# Shaping a nanobody against an ATP synthase delta/epsilon domain

The target is a protein from unclassified Candidatus Omnitrophota that contains the N-terminal domain of the ATP synthase F1 delta/epsilon subunit. The site lies mostly on its beta strands, with a few loop residues, and mixes hydrophobic side chains with polar and charged ones.

Target sequence: MASLKSRVPPKIMEKDFLLTILCPDKKLYEGRIKSLIVPSELGYLGVLANHAPLITNLVPGKITIRNPSDEITVLHAHGKGFLEVFKNNVTLLVSAA

The binder is a nanobody of 123 residues, with three variable loops (CDR1, CDR2 and CDR3) on a framework.

Starting sequence: QWQLVESGGGLVQAGGSLRLSCTASGFTFSDYAMGWYRQTAGNEREWVAFINSIGITGYADSVKGRFTISRDNAKNTVYLQMNSLKPEDTAVYYCAALVHEYTGGRPSADIYWGQGTPVTVSS

A model of the two together, with the target as the first chain:
């Protein structure tokens, strides 16, 4: 008979995360934000704090950023790129804005 | 001082294979996402493939199924195995590292580039 001998530690629940948006020659955005909507290859993807690790393709489209003060910033990806989510750090690598 | 040094580029016929390597020094390789971009004349660099610190990978649609990225953290090296090469794959291939920095308690991320290794695929 198997028994549970270990406990999963409580997950730390942050309310925001660091977003960095890079193109090959400059940084287009850097800041702590509470939500991100990006045009992934699988459709529009929403990212909140504590999202599981992920790498996926980005396609051209609208990037929507909401900061902790609920101000909205909209950027436009004009080419393909990728998204990495890891440990409340979110990085977009884009071709141009 | 950190460095990224690419190798393995060259001339190959369509349908052939190449394996690119990129060796990193001067930083903690195992902590960072590593990957490859490529650039043709007159165009911006485009991403090709990335692998993060825990081995999750992503590929551009144009290379899925043909290219495989991998890493060997003991050798501080990321690899790009390129199979079924097409003339459209002709480019300079750049190794890239996504590096996180914490300056004055403010985290940031930057991308650092190697020198590039040319790949030519002839028809």
């Amino acid at each position: 008979m198997a028994s549970l001998k270990s406990r999963v530690p409580p997950k730390i629940m942050e309310k925001d995360f660091l977003l960095t948006i890079l193109c090959p020659d400059k940084k287009l955005y850097e800041g702590r934000i509470k939500s991100l909507i990006v045009p992934s290859e699988l459709g529009y993807l929403g990212v909140l704090a504590n999202h599981a690790p992920l790498i996926t393709n980005l396609v051209p489209g609208k990037i929507t950023i909401r900061n902790p003060s609920d101000e909205i910033t909209v950027l436009h990806a004009h080419g393909k790129g990728f998204l990495e989510v890891f440990k409340n750090n979110v990085t977009l690598l884009v071709s141009a804005a | 001082q950190w460095q990224l040094v690419e190798s393995g580029g060259g001339l190959v016929q369509a349908g052939g294979s190449l394996r690119l390597s990129c060796t990193a020094s001067g930083f903690t390789f195992s902590d960072y996402a590593m990957g490859w971009y490529r650039q043709t004349a007159g165009n911006e660099r485009e991403w090709v493939a990335f692998i993060n610190s825990i081995g999750i990978t992503g590929y551009a649609d144009s290379v899925k199924g043909r290219f495989t990225i991998s890493r060997d953290n003991a050798k501080n090296t990321v690899y790009l195995q390129m199979n079924s090469l097409k003339p459209e794959d002709t480019a300079v291939y750049y190794c890239a590292a996504l590096v996180h920095e914490y300056t004055g308690g403010r985290p940031s991320a930057d991308i650092y580039w190697g020198q590039g290794t040319p790949v030519t695929v002839s028809s």

Numbering is sequential along each chain and follows no antibody scheme. Every structure and binding outcome here is computed, and none is measured. Each design makes one or more swaps in the incumbent, the best nanobody so far, so swapped residues always belong to the binder.

## 1. Ile111 to Pro

What's the verdict on Ile111 to Pro, in CDR3?

Result: Unfavourable, with much weaker predicted binding. Ile111 rests against the target's Leu22 and Leu93, whereas the proline design has no reliable docked position. Proline probably covers these leucines poorly, and its ring may distort the loop.

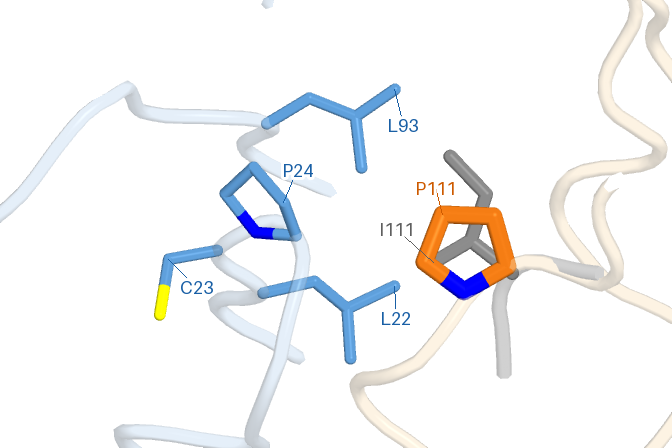
Ile111 to Pro, overlaid on the earlier pose near target Leu22 and Leu93, with the old side chain gray, the new one orange and target residues blue. Here and below, any dashes link polar atoms that lie close in one sampled model; some don't hold up in repeat predictions, and the text doesn't count them.

## 2. Leu98 to His

Does Leu98 to His, in CDR3, leave binding intact?

Result: No, it impairs predicted binding. Leu98 packs against the target's Thr91, and with histidine the nanobody cannot be placed with confidence. A polar ring may be a poor substitute for a branched hydrocarbon here.

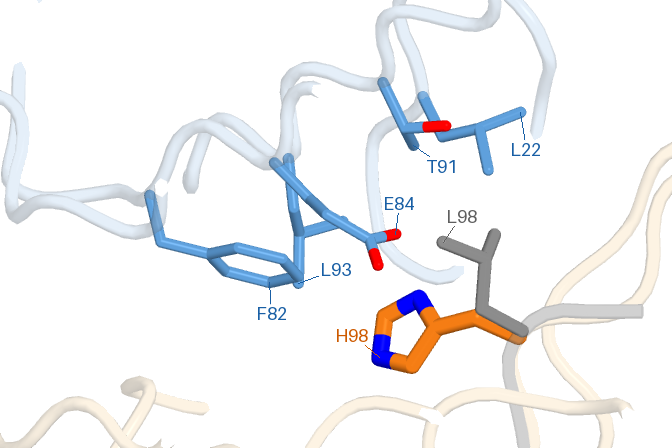
Leu98 to His, with target Leu22, Phe82, Glu84, Thr91 and Leu93.

## 3. Thr57 to Tyr

Is Thr57 to Tyr, in CDR2, tolerated without loss of affinity?

Result: Yes, with predicted affinity about unchanged. Either residue only grazes the target's Ile55, so the larger ring seems to add little. Elsewhere, binder Leu98 gains contact with target Phe82, while binder Phe50 loses target Leu93. The starting design remains the incumbent.

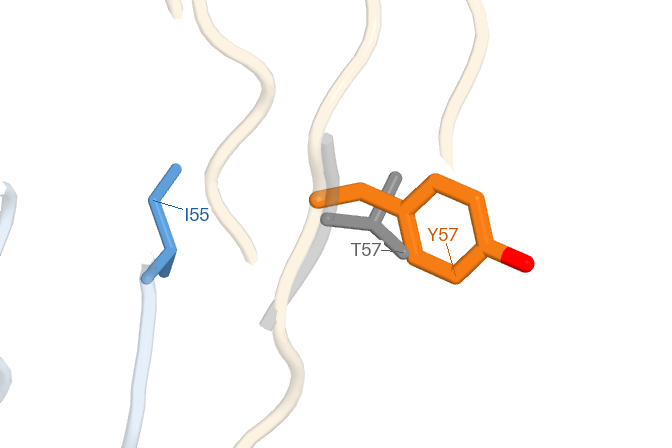
Thr57 to Tyr, with target Ile55.

## 4. Asp110 to Pro

What's the verdict on Asp110 to Pro, in CDR3?

Result: Unfavourable, with far weaker modelled binding. Asp110 forms a salt bridge with the target's Lys27, and the proline design finds no convincing fit. Proline removes the charge and restricts the backbone, and either change could matter.

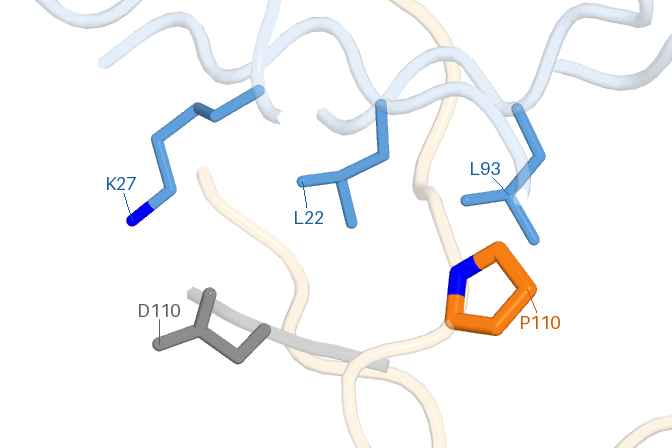
Asp110 to Pro, overlaid on the earlier pose, with target Leu22, Lys27 and Leu93.

## 5. Ile56 to Tyr

Does Ile56 to Tyr, in CDR2, leave binding intact?

Result: Yes, predicted binding is essentially untouched. Isoleucine lies against the target's Ile55, and tyrosine keeps that contact while also reaching the target's Pro53. Either side chain apparently offers enough nonpolar surface. The swap is not carried forward.

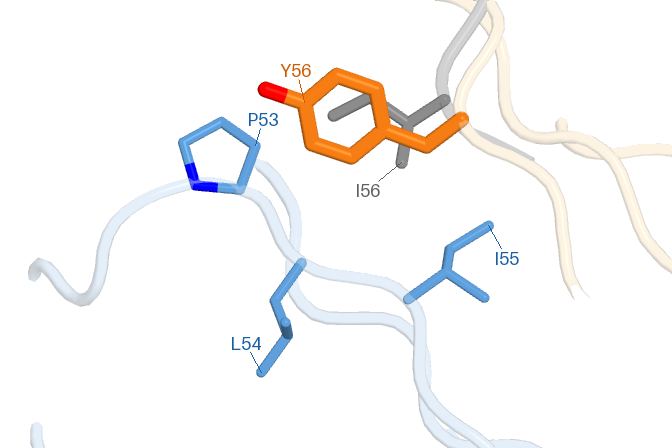
Ile56 to Tyr, with target Pro53, Leu54 and Ile55.

## 6. Leu98 to His and Ala109 to Asp

Are Leu98 to His and Ala109 to Asp, both in CDR3, tolerated without loss of affinity?

Result: No, much of the predicted affinity is lost. In the incumbent, Leu98 meets target Thr91, while Ala109 sits against target Thr20 and makes a backbone hydrogen bond to target Lys27. The double swap leaves the docking uncertain. It fares worse than His98 alone, which suggests that a carboxylate at 109 adds its own penalty.

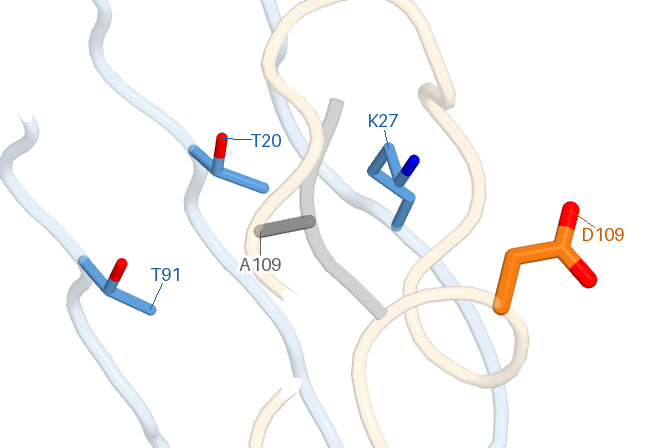
Ala109 to Asp, overlaid on the earlier pose, with target Thr20, Lys27 and Thr91.

## 7. Ser53 to Pro

What's the verdict on Ser53 to Pro, in CDR2?

Result: Favourable, as predicted binding improves greatly. Serine hardly reaches the target's Phe86, whereas proline packs against it. Proline's nonpolar ring plausibly suits the aromatic surface and may also steady the loop. Although binder Asn52 loses contact with target Ile55, this design becomes the incumbent.

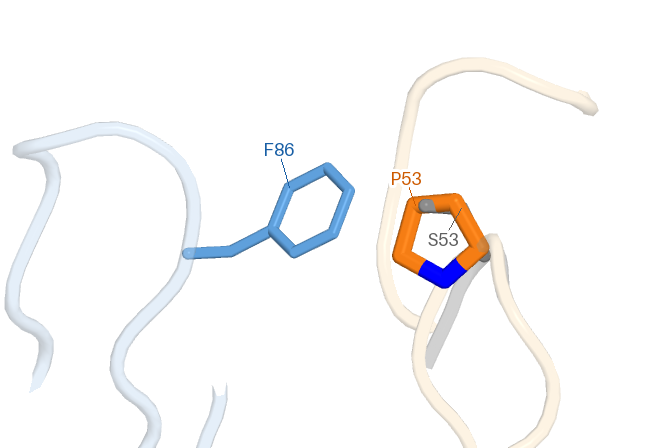
Ser53 to Pro, with target Phe86.

## 8. Ala109 to Tyr

Does Ala109 to Tyr, in CDR3, leave binding intact?

Result: No, it severely impairs computed binding. Tyrosine keeps alanine's contacts with target Thr20 and Lys27, and adds packing against target Leu18 and Asn89 and hydrogen bonds to target Glu30 and Asn89. Binder Ser108 also bonds to Glu30, but binder His100 loses its contact with Asn89. So many gains do not explain the decline, though the bulky ring may displace its neighbours.

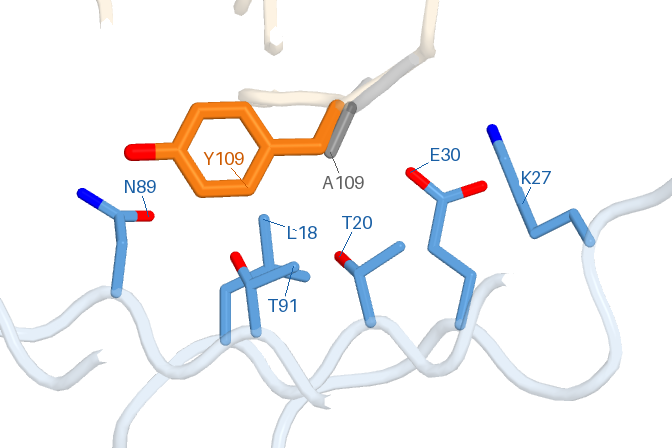
Ala109 to Tyr, with target Leu18, Thr20, Lys27, Glu30 and Asn89.

## 9. Pro107 to Asn

Is Pro107 to Asn, in CDR3, tolerated without loss of affinity?

Result: Probably not, as predicted affinity appears to fall. Both residues lie against the target's Leu18, so the contacts offer no clear reason. Proline, which stays, may help hold the loop's shape.

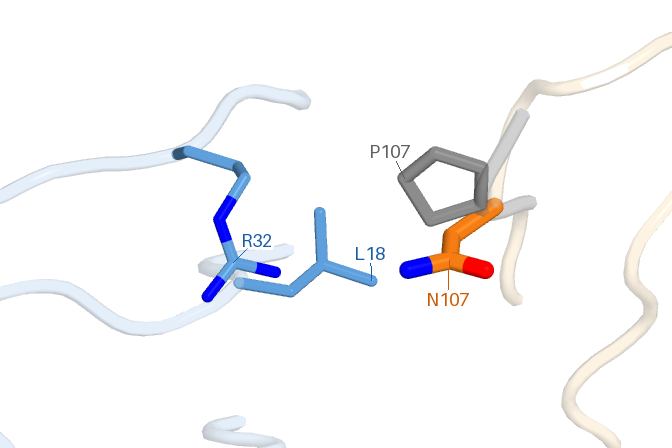
Pro107 to Asn, with target Leu18 and Arg32.

## 10. Gly58 to Tyr

What's the verdict on Gly58 to Tyr, in CDR2?

Result: Unfavourable, with much weaker binding expected. Glycine just brushes the target's Ile55 and Phe82, and tyrosine yields no dependable model of the complex. There may be no room for a ring, or the backbone may need glycine's flexibility.

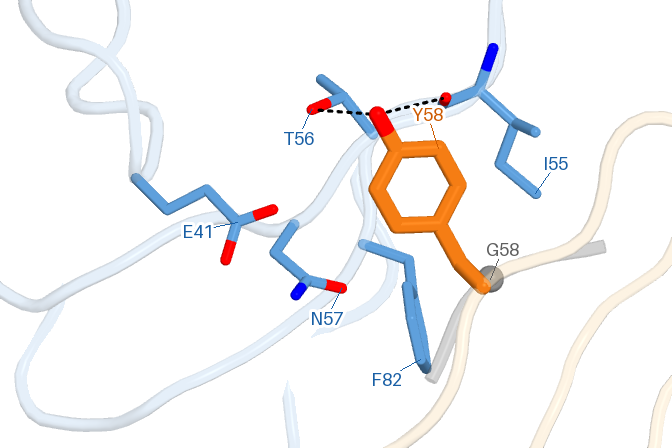
Gly58 to Tyr, with target Glu41, Ile55, Asn57 and Phe82.

## 11. Asp110 to Asn and Ile111 to Leu

Do Asp110 to Asn and Ile111 to Leu, both in CDR3, leave binding intact?

Result: Yes, and they are predicted to improve it. In the current incumbent, Asp110 no longer shows its starting salt bridge and only skims target Leu22, while Ile111 packs against Leu22 alone. Asn110 forms a hydrogen bond to target Lys27, and Leu111 covers both target Leu22 and Leu93, although binder Pro107 loses target Leu18. Either the polar link or the wider hydrophobic contact could be responsible. Both swaps enter the incumbent.

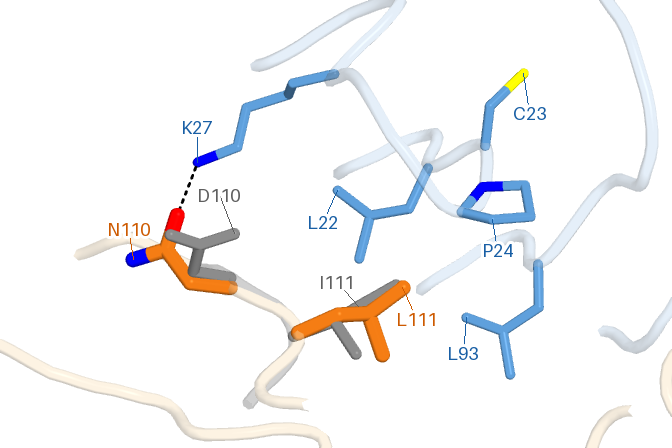
Asp110 to Asn and Ile111 to Leu, with target Leu22, Lys27 and Leu93.

## 12. Ile51 to Met

Is Ile51 to Met, in CDR2, tolerated without loss of affinity?

Result: Yes, with modelled affinity much the same. Both hydrophobic side chains make only glancing contact with the target's Ile55. Binder Tyr37 gains a hydrogen bond to the backbone of target Ser95, without evident benefit, and the incumbent stands.

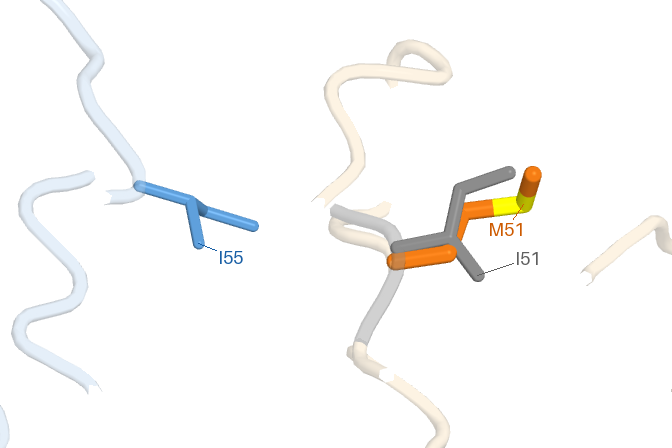
Ile51 to Met, with target Ile55.

## 13. Ile56 to Asp and Asn110 to Arg

What's the verdict on Ile56 to Asp in CDR2, together with Asn110 to Arg in CDR3?

Result: Unfavourable, with far weaker predicted binding. Ile56 now rests on the target's Pro53 and Ile55, which aspartate scarcely contacts. Arg110 gives up the hydrogen bond to target Lys27 and only grazes target Leu22. Binder Trp47 shifts from target Leu93 and Val94 to target Asn57, while binder Arg45 and Asn52 pick up target Pro24 and Ile55, respectively. A charge facing a nonpolar patch and an arginine near a lysine are both plausible costs, but their effects cannot be separated.

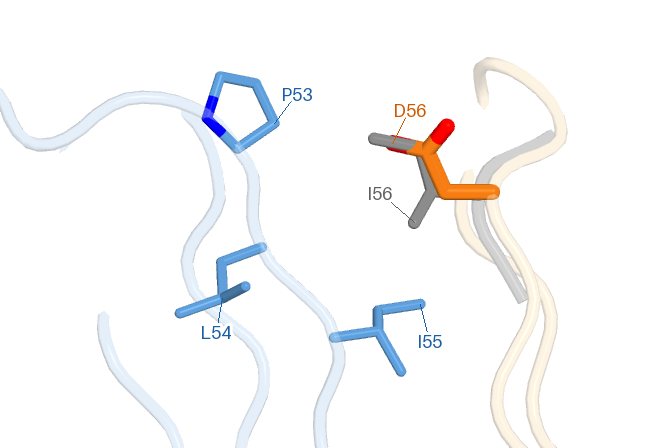
Ile56 to Asp, with target Pro53, Leu54 and Ile55.

## 14. Ala33 to Gly

Does Ala33 to Gly, in CDR1, leave binding intact?

Result: Yes, and computed binding improves. Alanine lightly touches the target's Glu84, while glycine makes no consistent target contact. Binder Tyr37 gains a hydrogen bond to the backbone of target Ser95, but that bond also appears in design 12 without benefit, so the contacts leave the gain unexplained. Removing a methyl group may let nearby residues settle. This design becomes the incumbent.

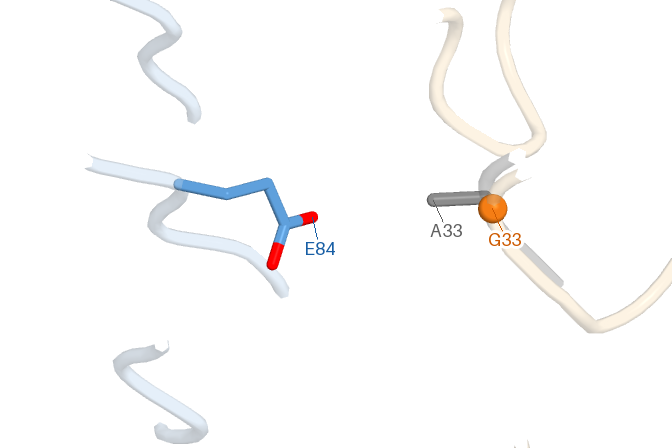
Ala33 to Gly, with target Glu84.

## 15. Pro53 to Gly and Leu98 to Asn

Are Pro53 to Gly in CDR2 and Leu98 to Asn in CDR3 tolerated without loss of affinity?

Result: No, predicted affinity drops sharply. The binder's Pro53 and Leu98 pack against target Phe86 and Thr91, respectively, and without them no trustworthy binding arrangement emerges. Both swaps remove nonpolar surface, so either could contribute.

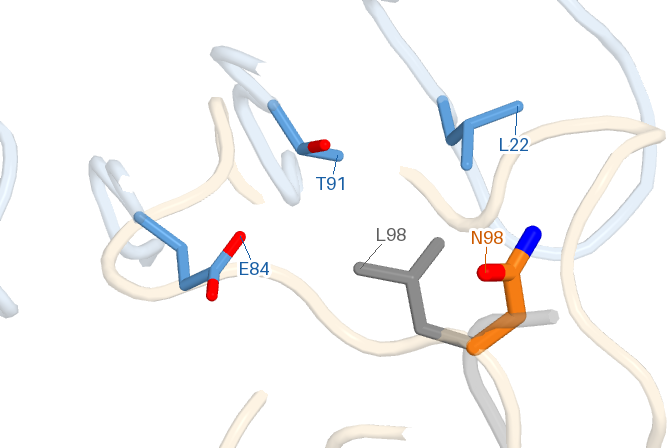
Leu98 to Asn, overlaid on the earlier pose, with target Leu22, Glu84 and Thr91.

## 16. Asn110 to His

What's the verdict on Asn110 to His, in CDR3?

Result: Unfavourable, with much weaker modelled binding. Asparagine's hydrogen bond to target Lys27 gives way to faint contacts with that lysine and target Leu22. Binder Tyr37 loses its packing against target Pro24 and its bond to target Ser95, binder Trp47 trades target Leu93 for Gly81, and binder Arg45 meets Pro24. The ring probably cannot reproduce the amide's geometry, and the framework seems to shift in response.

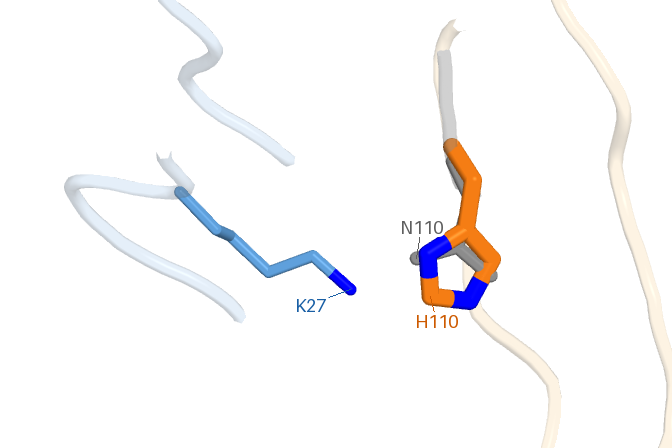
Asn110 to His, with target Lys27.

## 17. Ser108 to Lys

Does Ser108 to Lys, in CDR3, leave binding intact?

Result: No, it is expected to impair binding. Serine sits at the fringe of the target's Leu18, Lys27 and Glu30. Lysine skims the latter two without forming a salt bridge to the glutamate, while binder Pro107 regains Leu18. An unpaired positive charge near target Lys27 may be the cost.

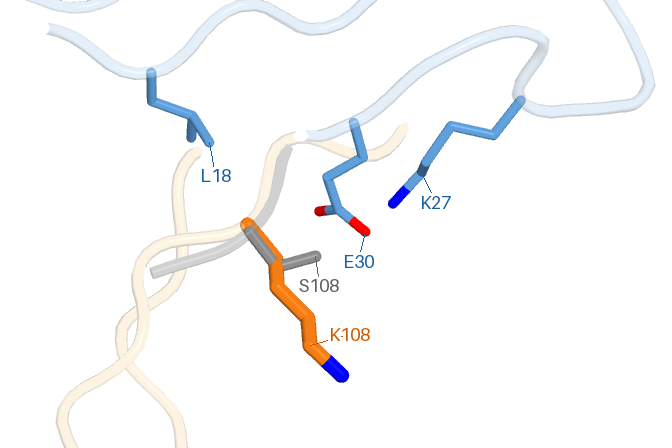
Ser108 to Lys, with target Leu18, Lys27 and Glu30.

## 18. Leu98 to Tyr and His100 to Asp

Are Leu98 to Tyr and His100 to Asp, both in CDR3, tolerated without loss of affinity?

Result: No, the predicted loss is large. Leu98 and His100 lie against target Thr91 and Asn89, respectively, and the new design has no well-defined position on the target. Crowding by tyrosine or the new negative charge could be to blame, and neither swap is tested alone.

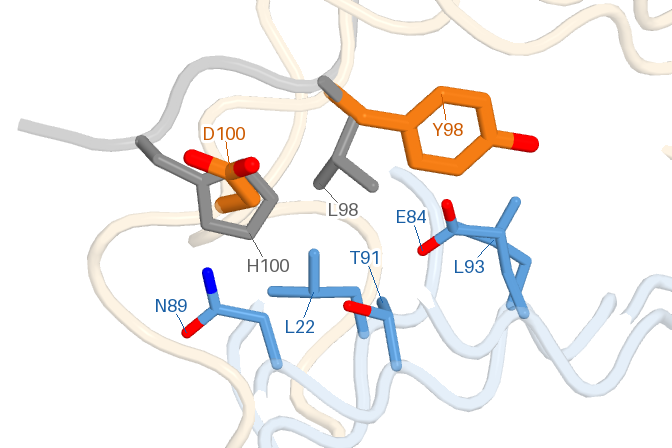
Leu98 to Tyr and His100 to Asp, overlaid on the earlier pose, with target Glu84, Asn89 and Thr91.

## The best design and what the target wants

Design 14 is the best overall, with far better predicted binding than the start and a confidently modelled interface. It carries Ala33 to Gly, Ser53 to Pro, Asp110 to Asn and Ile111 to Leu.

Final sequence: QWQLVESGGGLVQAGGSLRLSCTASGFTFSDYGMGWYRQTAGNEREWVAFINPIGITGYADSVKGRFTISRDNAKNTVYLQMNSLKPEDTAVYYCAALVHEYTGGRPSANLYWGQGTPVTVSS

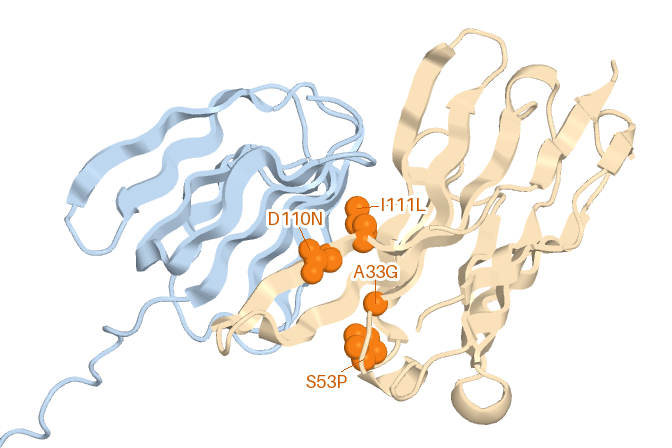
The whole final complex, with the target pale blue, the binder pale orange and the side chains that differ from the start as orange spheres.

The predictions favour nonpolar side chains of fitting size across the target's strands. In CDR2, binder Pro53 and Ile54 cover target Phe86, and binder Phe50 lies over target Phe82, Glu84 and Leu93. Binder position 56 accepts isoleucine or tyrosine against target Ile55. In CDR3, they favour leucine at 98 against target Thr91, a small alanine at 109 against target Thr20, and the pairing of Asn110, bonded to target Lys27, with Leu111 on target Leu22 and Leu93. In CDR1, glycine is preferred to alanine at 33.

The framework also carries part of the modelled interface, although no swap tests it. Binder Tyr37 and Trp113 meet target Pro24, binder Trp47 covers target Phe82, Leu93 and Val94, and binder Glu44 and Lys64 form salt bridges with target Lys80 and Glu41, respectively.

On the binder, the predictions disfavour tyrosine at 58 or 109, histidine at 98 or 110, lysine at 108, and proline at 110 or 111. They favour proline at 53 and probably at 107, so the same residue can help or harm depending on where it sits. Overall, they reward side chains that fit the local space and chemistry more reliably than those that simply add contacts.